# Nanobody swaps against the flagellar rod protein FlgC

The target was the bacterial flagellar basal-body rod protein FlgC.

Target sequence: MSYFDILKIASTGLSAQRIRINVISSNLANANTTRTEDGTPYQKREVIFRTILDGELRGGVRVEKVVRDEKPPILKYEPGHPDANEEGYVAYPNINPIEEMVNMLEASRSYEANVTVLNTAKQLALKALEIGRA

Starting nanobody, numbered sequentially along the chain: QVQLQESGGGLVQAGGSLRLSCAASGSTFSDNIMGWYRQAPGKEREFVATIITIFYSNYADSVKGRFTISRDNAKNTVYLQMNSLKPEDTAVYYCAVESINREKYTVEIDYWGQGTQVTVSS

Predicted starting complex, target first:
Amino acid sequence: MSYFDILKIASTGLSAQRIRINVISSNLANANTTRTEDGTPYQKREVIFRTILDGELRGGVRVEKVVRDEKPPILKYEPGHPDANEEGYVAYPNINPIEEMVNMLEASRSYEANVTVLNTAKQLALKALEIGRA
Amino acid sequence: QVQLQESGGGLVQAGGSLRLSCAASGSTFSDNIMGWYRQAPGKEREFVATIITIFYSNYADSVKGRFTISRDNAKNTVYLQMNSLKPEDTAVYYCAVESINREKYTVEIDYWGQGTQVTVSS
């Protein structure tokens, strides 16, 4: 496996994890958004990954799609809330903010590991070019 | 044990700016959650800002848009840039190390700093 192959594969992981980080950030920022433009609470987004099985990027990862979680909203009794229904309940996004925080830590760790792999491979490639100049 | 040392507090005129620093000694890992809290005289300690990673920070509504939390993992240091300061921001500011308790669905404070006084005059 060449240094270029390592760079290409790590780059797919970096791209995929950046998308995941952005999705998790949106979910955390909107964990309490009871009303979006269509009048309903924010719906959690999920990223679906796929392993690249063929070609020069074989063994890498890409984002297949970003989907909305179809779980029903969580009802909380808050009769003073502007979005409360006639019975005093407010519909909140079905987002567990603690689990999303864990997901953010994991995604950030994976992103930093991919950056480290890329930097190491780049440094090795540059050192190889310097030796070849002798 | 982890020890946290805040600095950068002081007296500032309303509308001014301060930058607080919190240096960790002992051990603080780059994947720890860091936060800033404050306590005004006669009031309970309240949340100001938290930084989960360099990609995600959260703020109390009262400081949103005026304060920015950041971190330098190489120096084990977290910062709080405070702009457009108001007399209501007068408090002792505390740095904290936080952790996630997945069983209780809570974020818990593992360590507190000593605090630094911020005074905003009219």

All structures and binding changes were computed from predicted models of each complex, not measured.

## 1. Binder positions 57, 105 and 107

The first mutant had threonine in place of Ser57 (CDR2), arginine in place of Tyr105 and isoleucine in place of Val107 (both CDR3). Ser57 had no stable contact, Tyr105 lay against target Asn96 and Ile98, and Val107 against target Met101.

With these swaps, the binder was predicted to rank below the parent (the best design so far, here the starting nanobody), which was kept. No reliable pose emerged, leaving the cause open.

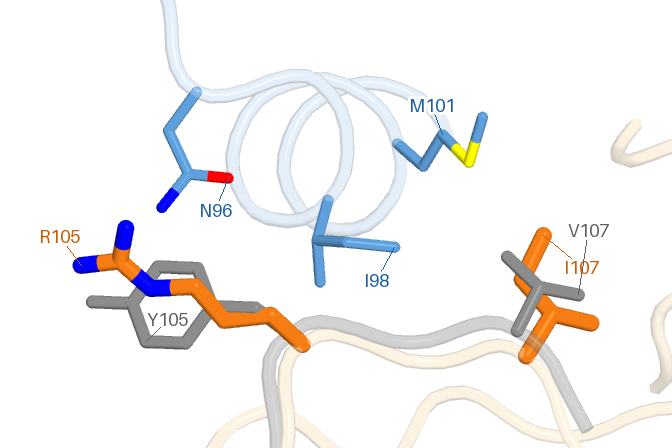
Arginine in place of Tyr105 and isoleucine in place of Val107 near target Asn96, Ile98 and Met101, with old side chains gray, new ones orange and target residues blue. Only one of the repeated predictions is pictured each time, with dashes for its possible hydrogen bonds; the text goes by what most predictions agree on, which may be fewer bonds.

## 2. Binder positions 52, 55 and 107

This mutant had leucine in place of Ile52, methionine in place of Phe55 and tyrosine in place of Val107. In CDR2, Ile52 touched target Met101, Met104 and Leu105, and Phe55 touched target Arg18, Ile21, Ser108 and Tyr111. Val107 also met target Met101.

Much predicted affinity was lost, and the parent stayed. The complex could not be placed with confidence. All three side chains remained largely nonpolar, suggesting that shape mattered as well as hydrophobicity.

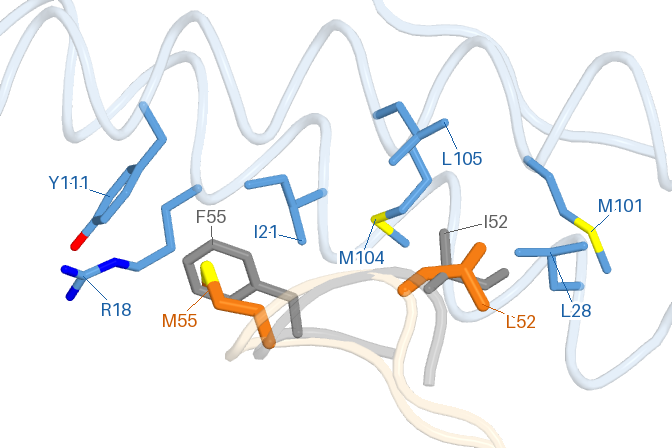
Methionine in place of Phe55 and leucine in place of Ile52, with target Arg18, Ile21, Met101, Met104, Leu105 and Tyr111.

## 3. Binder positions 55 and 107

Tryptophan in place of Phe55, which sat against target Ile21 and Tyr111 among others, accompanied isoleucine in place of Val107, beside target Met101.

The swaps left the modelled hold on the target far looser, and both were dropped. The pose was uncertain, but the larger indole may have fitted poorly in a site suited to a phenyl ring.

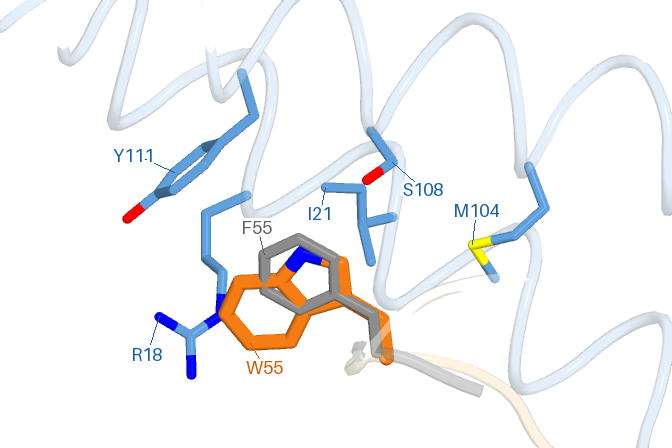
Tryptophan in place of Phe55, with target Arg18, Ile21, Met104, Ser108 and Tyr111.

## 4. Binder positions 101 and 107

CDR3 received tyrosine in place of Asn101, which had no lasting contact, and isoleucine in place of Val107, which rested on target Met101.

Carrying these swaps, the binder formed a weaker predicted interaction than the parent and was set aside. No dependable contacts were available to explain why.

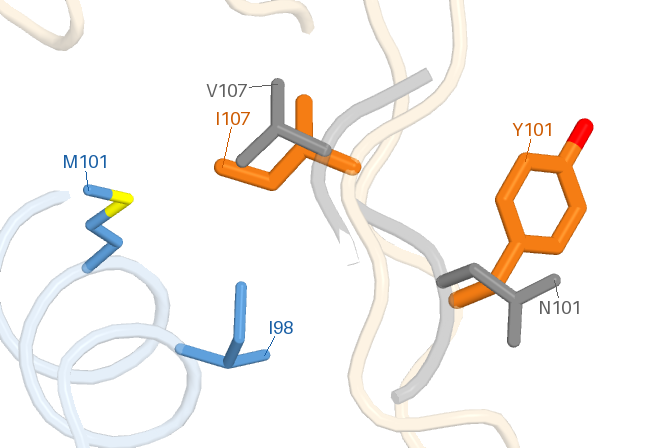
Isoleucine in place of Val107 and tyrosine in place of Asn101, with target Ile98 and Met101.

## 5. Binder positions 56, 100 and 102

This mutant carried lysine in place of Tyr56 (CDR2) and phenylalanine in place of both Ile100 and Arg102 (CDR3). Tyr56 touched target Ser25, Leu28 and Met104, and Ile100 covered target Met101 and Val102. Arg102 formed a salt bridge with target Glu99 and leaned on target Val102.

The mutant was predicted to bind far worse and was discarded. Its pose was unresolved. Losing the salt bridge, putting a charge beside nonpolar residues and enlarging position 100 could each have contributed.

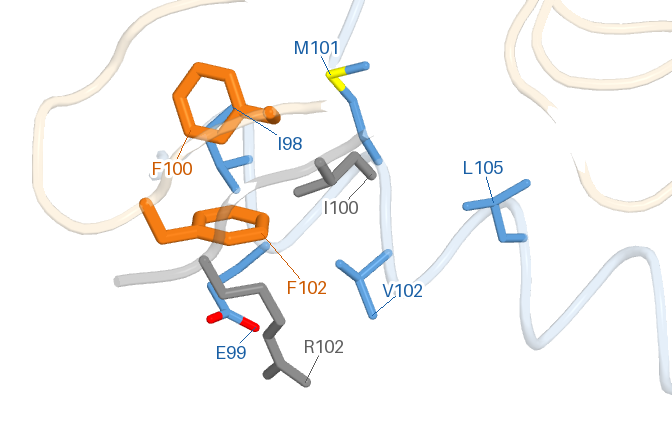
Phenylalanine in place of Ile100 and Arg102, laid onto the parent's pose, with target Ile98, Glu99, Met101, Val102 and Leu105.

## 6. Binder positions 102, 105 and 106

The CDR3 swaps were serine in place of Arg102, leucine in place of Tyr105 and serine in place of Thr106. Arg102 paired with target Glu99, Tyr105 contacted target Asn96 and Ile98, and Thr106 grazed that same isoleucine.

The binder was predicted to rank far below the parent, which remained. No clear pose formed. Serine is short and uncharged, so the missing salt bridge was one plausible cause.

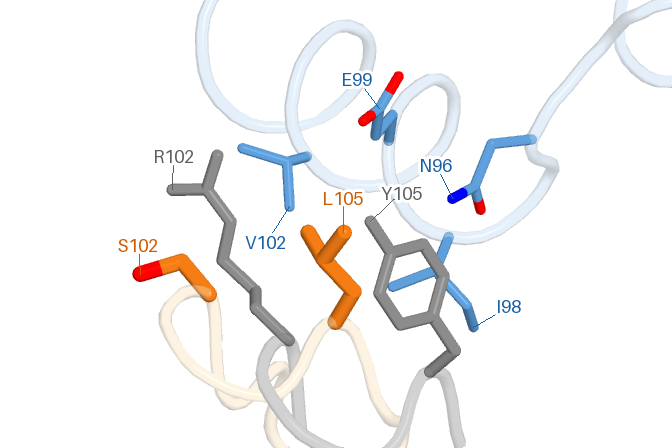
Leucine in place of Tyr105 and serine in place of Arg102, with target Asn96, Ile98, Glu99 and Val102.

## 7. Binder positions 56 and 106

The mutant had tryptophan in place of Tyr56, which lay on target Ser25, Leu28 and Met104, and isoleucine in place of Thr106, at the edge of target Ile98.

Predicted affinity was lost, and neither swap was kept. The binder's placement was doubtful. Both swaps added nonpolar bulk, which these sites may not have accommodated.

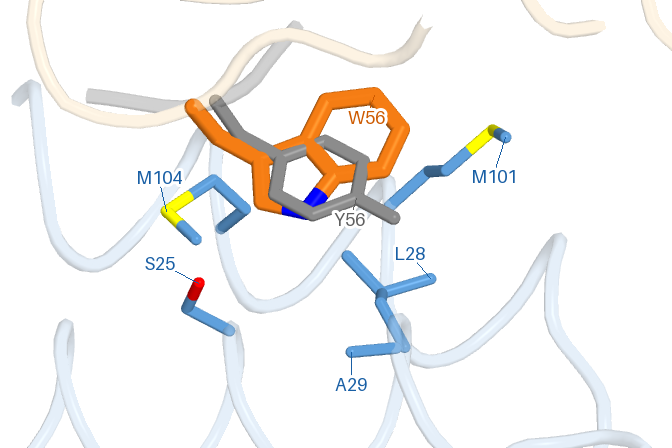
Tryptophan in place of Tyr56, with target Ser25, Leu28, Ala29, Met101 and Met104.

## 8. Binder positions 53, 100 and 102

This mutant had valine in place of both Thr53 (CDR2) and Ile100, and lysine in place of Arg102. Thr53 touched target Met104, Leu105 and Ser108, hydrogen-bonding to the serine. Ile100 touched target Met101 and Val102, and Arg102 bridged to target Glu99.

The computed hold was looser, so the parent stood. No trustworthy pose was obtained. Valine may have covered less surface than Ile100, and lysine, though still positive, may have paired less well than arginine.

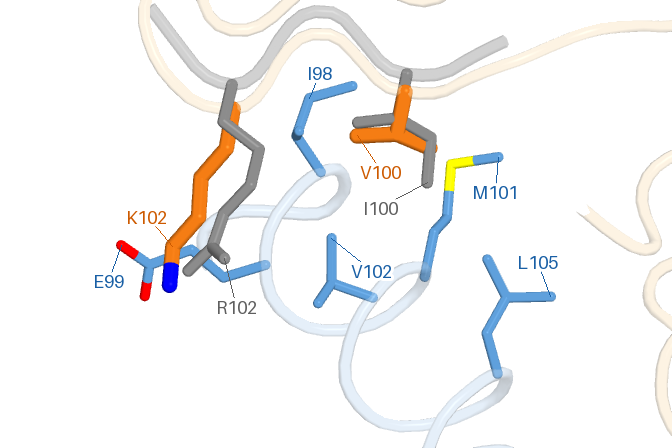
Valine in place of Ile100 and lysine in place of Arg102, with target Ile98, Glu99, Met101, Val102 and Leu105.

## 9. Binder positions 31, 105 and 107

The swaps were serine in place of Asp31 (CDR1), glycine in place of Tyr105 and isoleucine in place of Val107. Asp31 formed a salt bridge with target Arg109, Tyr105 lay against target Asn96 and Ile98, and Val107 against target Met101.

The predicted interaction roughly matched that of the parent, which was retained. Binder Ser31 made no stable contact, Gly105 only brushed target Ile98, and Ile107 still rested on target Met101. Binder Phe55 lost contact with target Ser108. The salt bridge and the tyrosine ring therefore seemed dispensable, and Ile107 tolerable, at least in combination.

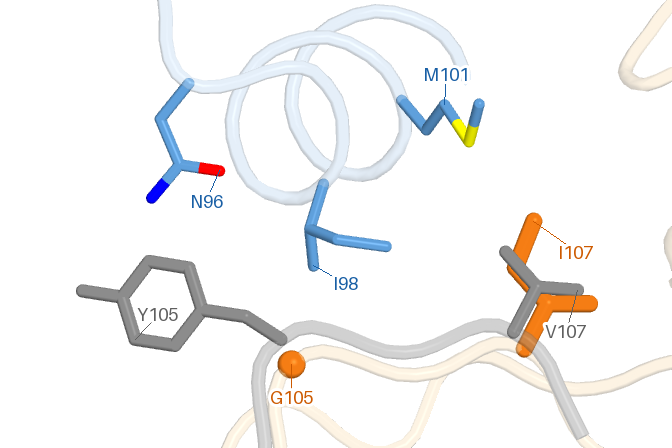
Glycine in place of Tyr105 and isoleucine in place of Val107, with target Asn96, Ile98 and Met101.

## 10. Binder positions 56, 102 and 107

The mutant carried threonine in place of Tyr56, serine in place of Arg102 and leucine in place of Val107. The old residues' partners included target Leu28, Glu99 and Met101, respectively.

These swaps made the binder far worse in the prediction, and none was carried forward. The pose was indeterminate, but the shorter side chains at 56 and 102 probably gave up both aromatic packing and a charge pair.

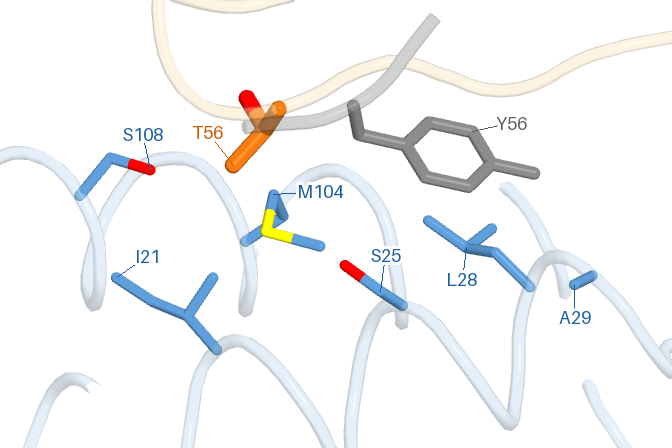
Threonine in place of Tyr56, with target Ile21, Ser25, Leu28, Ala29, Met104 and Ser108.

## 11. Binder positions 33 and 105

Tyrosine in place of Ile33 (CDR1), which skimmed target Met101, was paired with arginine in place of Tyr105, which touched target Asn96 and Ile98.

The binder was predicted to rank below the parent and was dropped. It lacked a convincing pose. Since position 105 had tolerated glycine, crowding at position 33 was a possible, untested explanation.

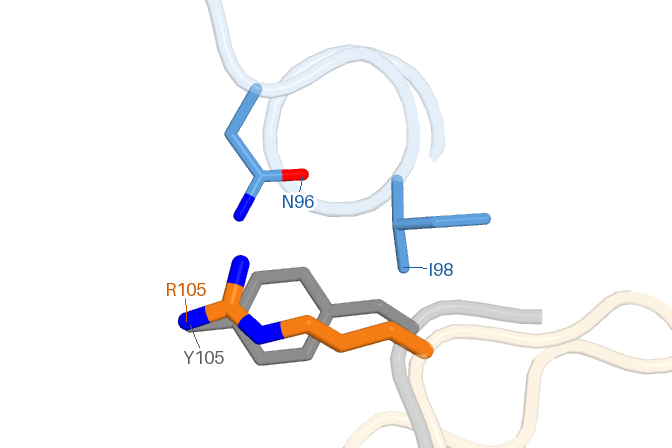
Arginine in place of Tyr105, with target Asn96 and Ile98.

## 12. Binder positions 31 and 56

This mutant had tyrosine in place of Asp31, the partner of target Arg109, and glutamate in place of Tyr56, the neighbor of target Ser25, Leu28 and Met104.

Predicted affinity fell sharply, and the parent was kept. No arrangement was well supported. Burying a carboxylate against leucine and methionine would be costly, although the swap at 31 may also have mattered.

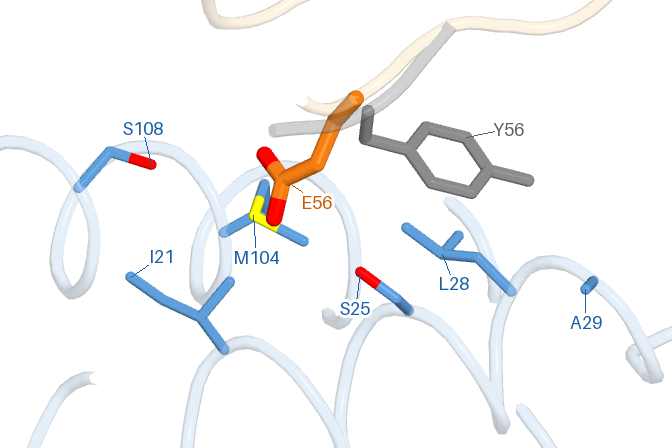
Glutamate in place of Tyr56, laid onto the parent's pose, with target Ile21, Ser25, Leu28, Ala29, Met104 and Ser108.

## 13. Binder positions 55, 56 and 102

The swaps were glycine in place of Phe55, leucine in place of Tyr56 and aspartate in place of Arg102. The two rings covered a target patch including Ile21, Leu28, Met104 and Tyr111, while Arg102 paired with target Glu99.

The modelled hold was far looser, and the mutant was discarded. Its docking was uncertain. Removing both rings likely stripped away packing, and aspartate may have repelled target Glu99.

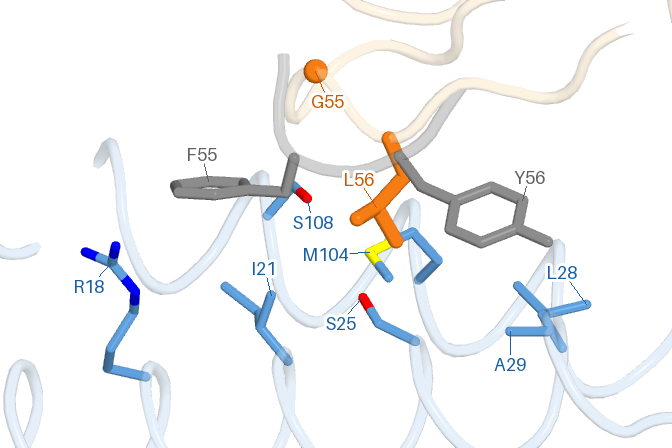
Leucine in place of Tyr56 and glycine in place of Phe55, laid onto the parent's pose, with target Arg18, Ile21, Ser25, Leu28, Ala29 and Met104.

## 14. Binder positions 53, 55 and 105

The mutant had tyrosine in place of Thr53, leucine in place of Phe55 and isoleucine in place of Tyr105. Thr53 sat against target Met104, Leu105 and Ser108, Phe55 against target Arg18, Ile21, Ser108 and Tyr111, and Tyr105 against target Asn96 and Ile98.

Its predicted interaction was far weaker than that of the parent, which stayed. Without a credible pose, crowding of the target helix by Tyr53 and loss of the ring at 55 could only be suspected.

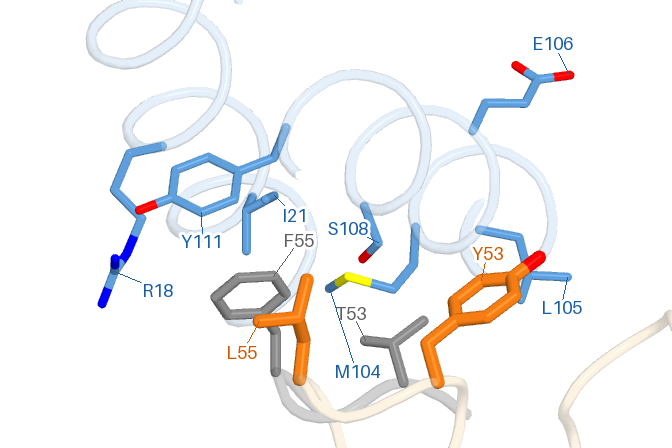
Leucine in place of Phe55 and tyrosine in place of Thr53, laid onto the parent's pose, with target Arg18, Ile21, Met104, Leu105, Ser108 and Tyr111.

## 15. Binder positions 53, 105 and 106

This mutant carried glycine in place of Thr53, arginine in place of Tyr105 and serine in place of Thr106. Thr53 hydrogen-bonded to target Ser108 and touched target Met104 and Leu105. Tyr105 met target Asn96 and Ile98, and Thr106 grazed the latter.

The swaps made the binder far better in the prediction, and it became the parent. Binder Gly53 only brushed target Leu105 and Ser108, Arg105 lightly touched target Asn96 and Ile98, and Ser106 still grazed that isoleucine. The new contacts arose elsewhere. The backbone of binder Ile54 hydrogen-bonded to target Ser108, the same residue packed against target Glu112, and framework Asn73 hydrogen-bonded to that glutamate.

Removing the side chain at 53 may have let CDR2 settle closer to the helix. The other two swaps had appeared in poorer mutants, but glycine was never tested alone.

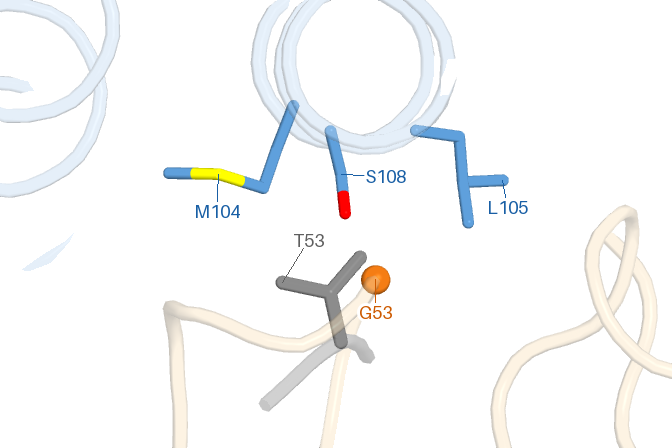
Glycine in place of Thr53, with target Met104, Leu105 and Ser108.

## 16. Binder positions 32 and 98

The new parent received lysine in place of Asn32 (CDR1), which just reached target Leu105, and leucine in place of Glu98 (CDR3), which had no stable contact.

The binder was predicted to rank above the parent and replaced it. Binder Lys32 still only brushed target Leu105, and Leu98 made no lasting contact, so the contacts did not explain the gain. An effect on loop shape or net charge was possible.

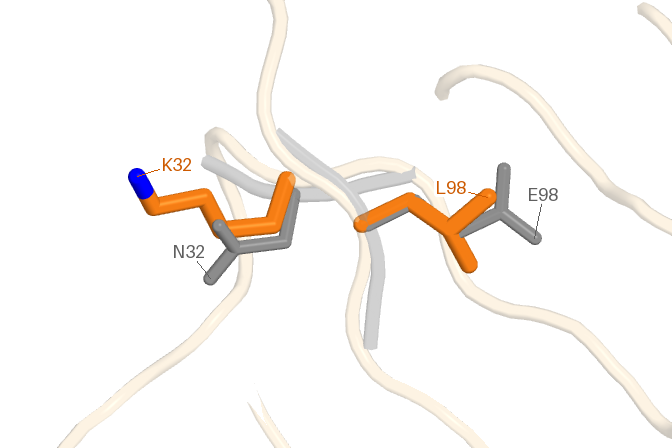
Lysine in place of Asn32 and leucine in place of Glu98, with no target residue close enough to be drawn.

## 17. Binder positions 55 and 106

The mutant had tyrosine in place of Phe55, which touched target Arg18, Ile21, Ser108 and Tyr111, and isoleucine in place of Ser106, which skimmed target Ile98.

Predicted affinity was lost, and the parent was retained. Binder Tyr55 kept the other contacts but no longer packed against target Arg18, while Ile106 touched target Ile98 only lightly. The added hydroxyl may have displaced the ring, though the two swaps could not be separated.

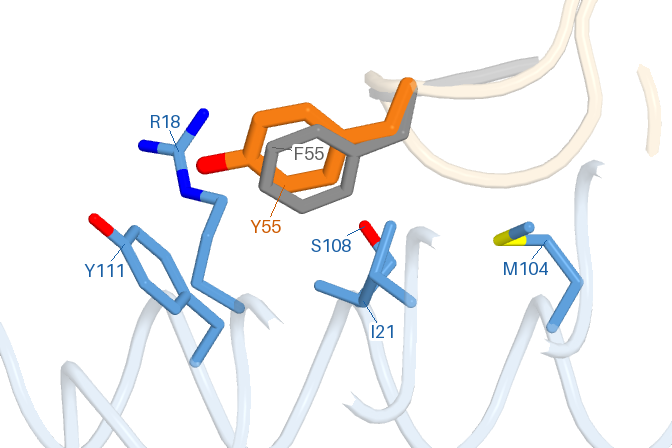
Tyrosine in place of Phe55, with target Arg18, Ile21, Met104, Ser108 and Tyr111.

## The best design and the target's preferences

Mutant 16 was the best design, carrying Lys32, Gly53, Leu98, Arg105 and Ser106. It was predicted to bind far better than the starting nanobody, with moderate confidence in its interface.

Final sequence: QVQLQESGGGLVQAGGSLRLSCAASGSTFSDKIMGWYRQAPGKEREFVATIIGIFYSNYADSVKGRFTISRDNAKNTVYLQMNSLKPEDTAVYYCAVLSINREKRSVEIDYWGQGTQVTVSS

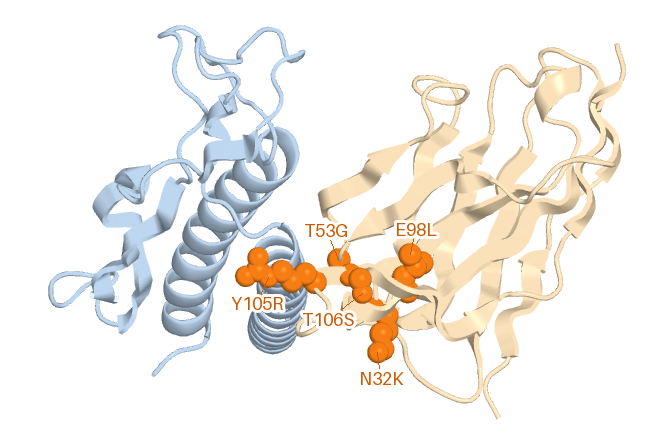
The whole final complex, with the target pale blue, the binder pale orange and the side chains that differ from the start as orange spheres.

The predictions favored closely fitted nonpolar side chains on this largely helical site. Binder Ile52, Ile100 and Val107 converged on target Met101, with Ile52 also covering target Met104 and Leu105, and Ile100 target Ile98 and Val102. Phenylalanine suited binder position 55, against target Arg18, Ile21, Ser108 and Tyr111. Tyrosine suited position 56, where it lay on target Ser25, Leu28 and Met104 and hydrogen-bonded to the backbone of target Ala29.

The favored polar contacts were the salt bridge from binder Arg102 to target Glu99, and hydrogen bonds from the binder's Ile54 backbone to target Ser108 and from binder Asn73 to target Glu112. Those two bonds appeared in the mutant that introduced Gly53. Binder Asp31 and Tyr105 seemed replaceable.

The predictions argued against bulk at binder position 53, charge at 56, and replacing Phe55, Tyr56 or Arg102, even with similar residues. Because every mutant combined swaps, these preferences remained inferences.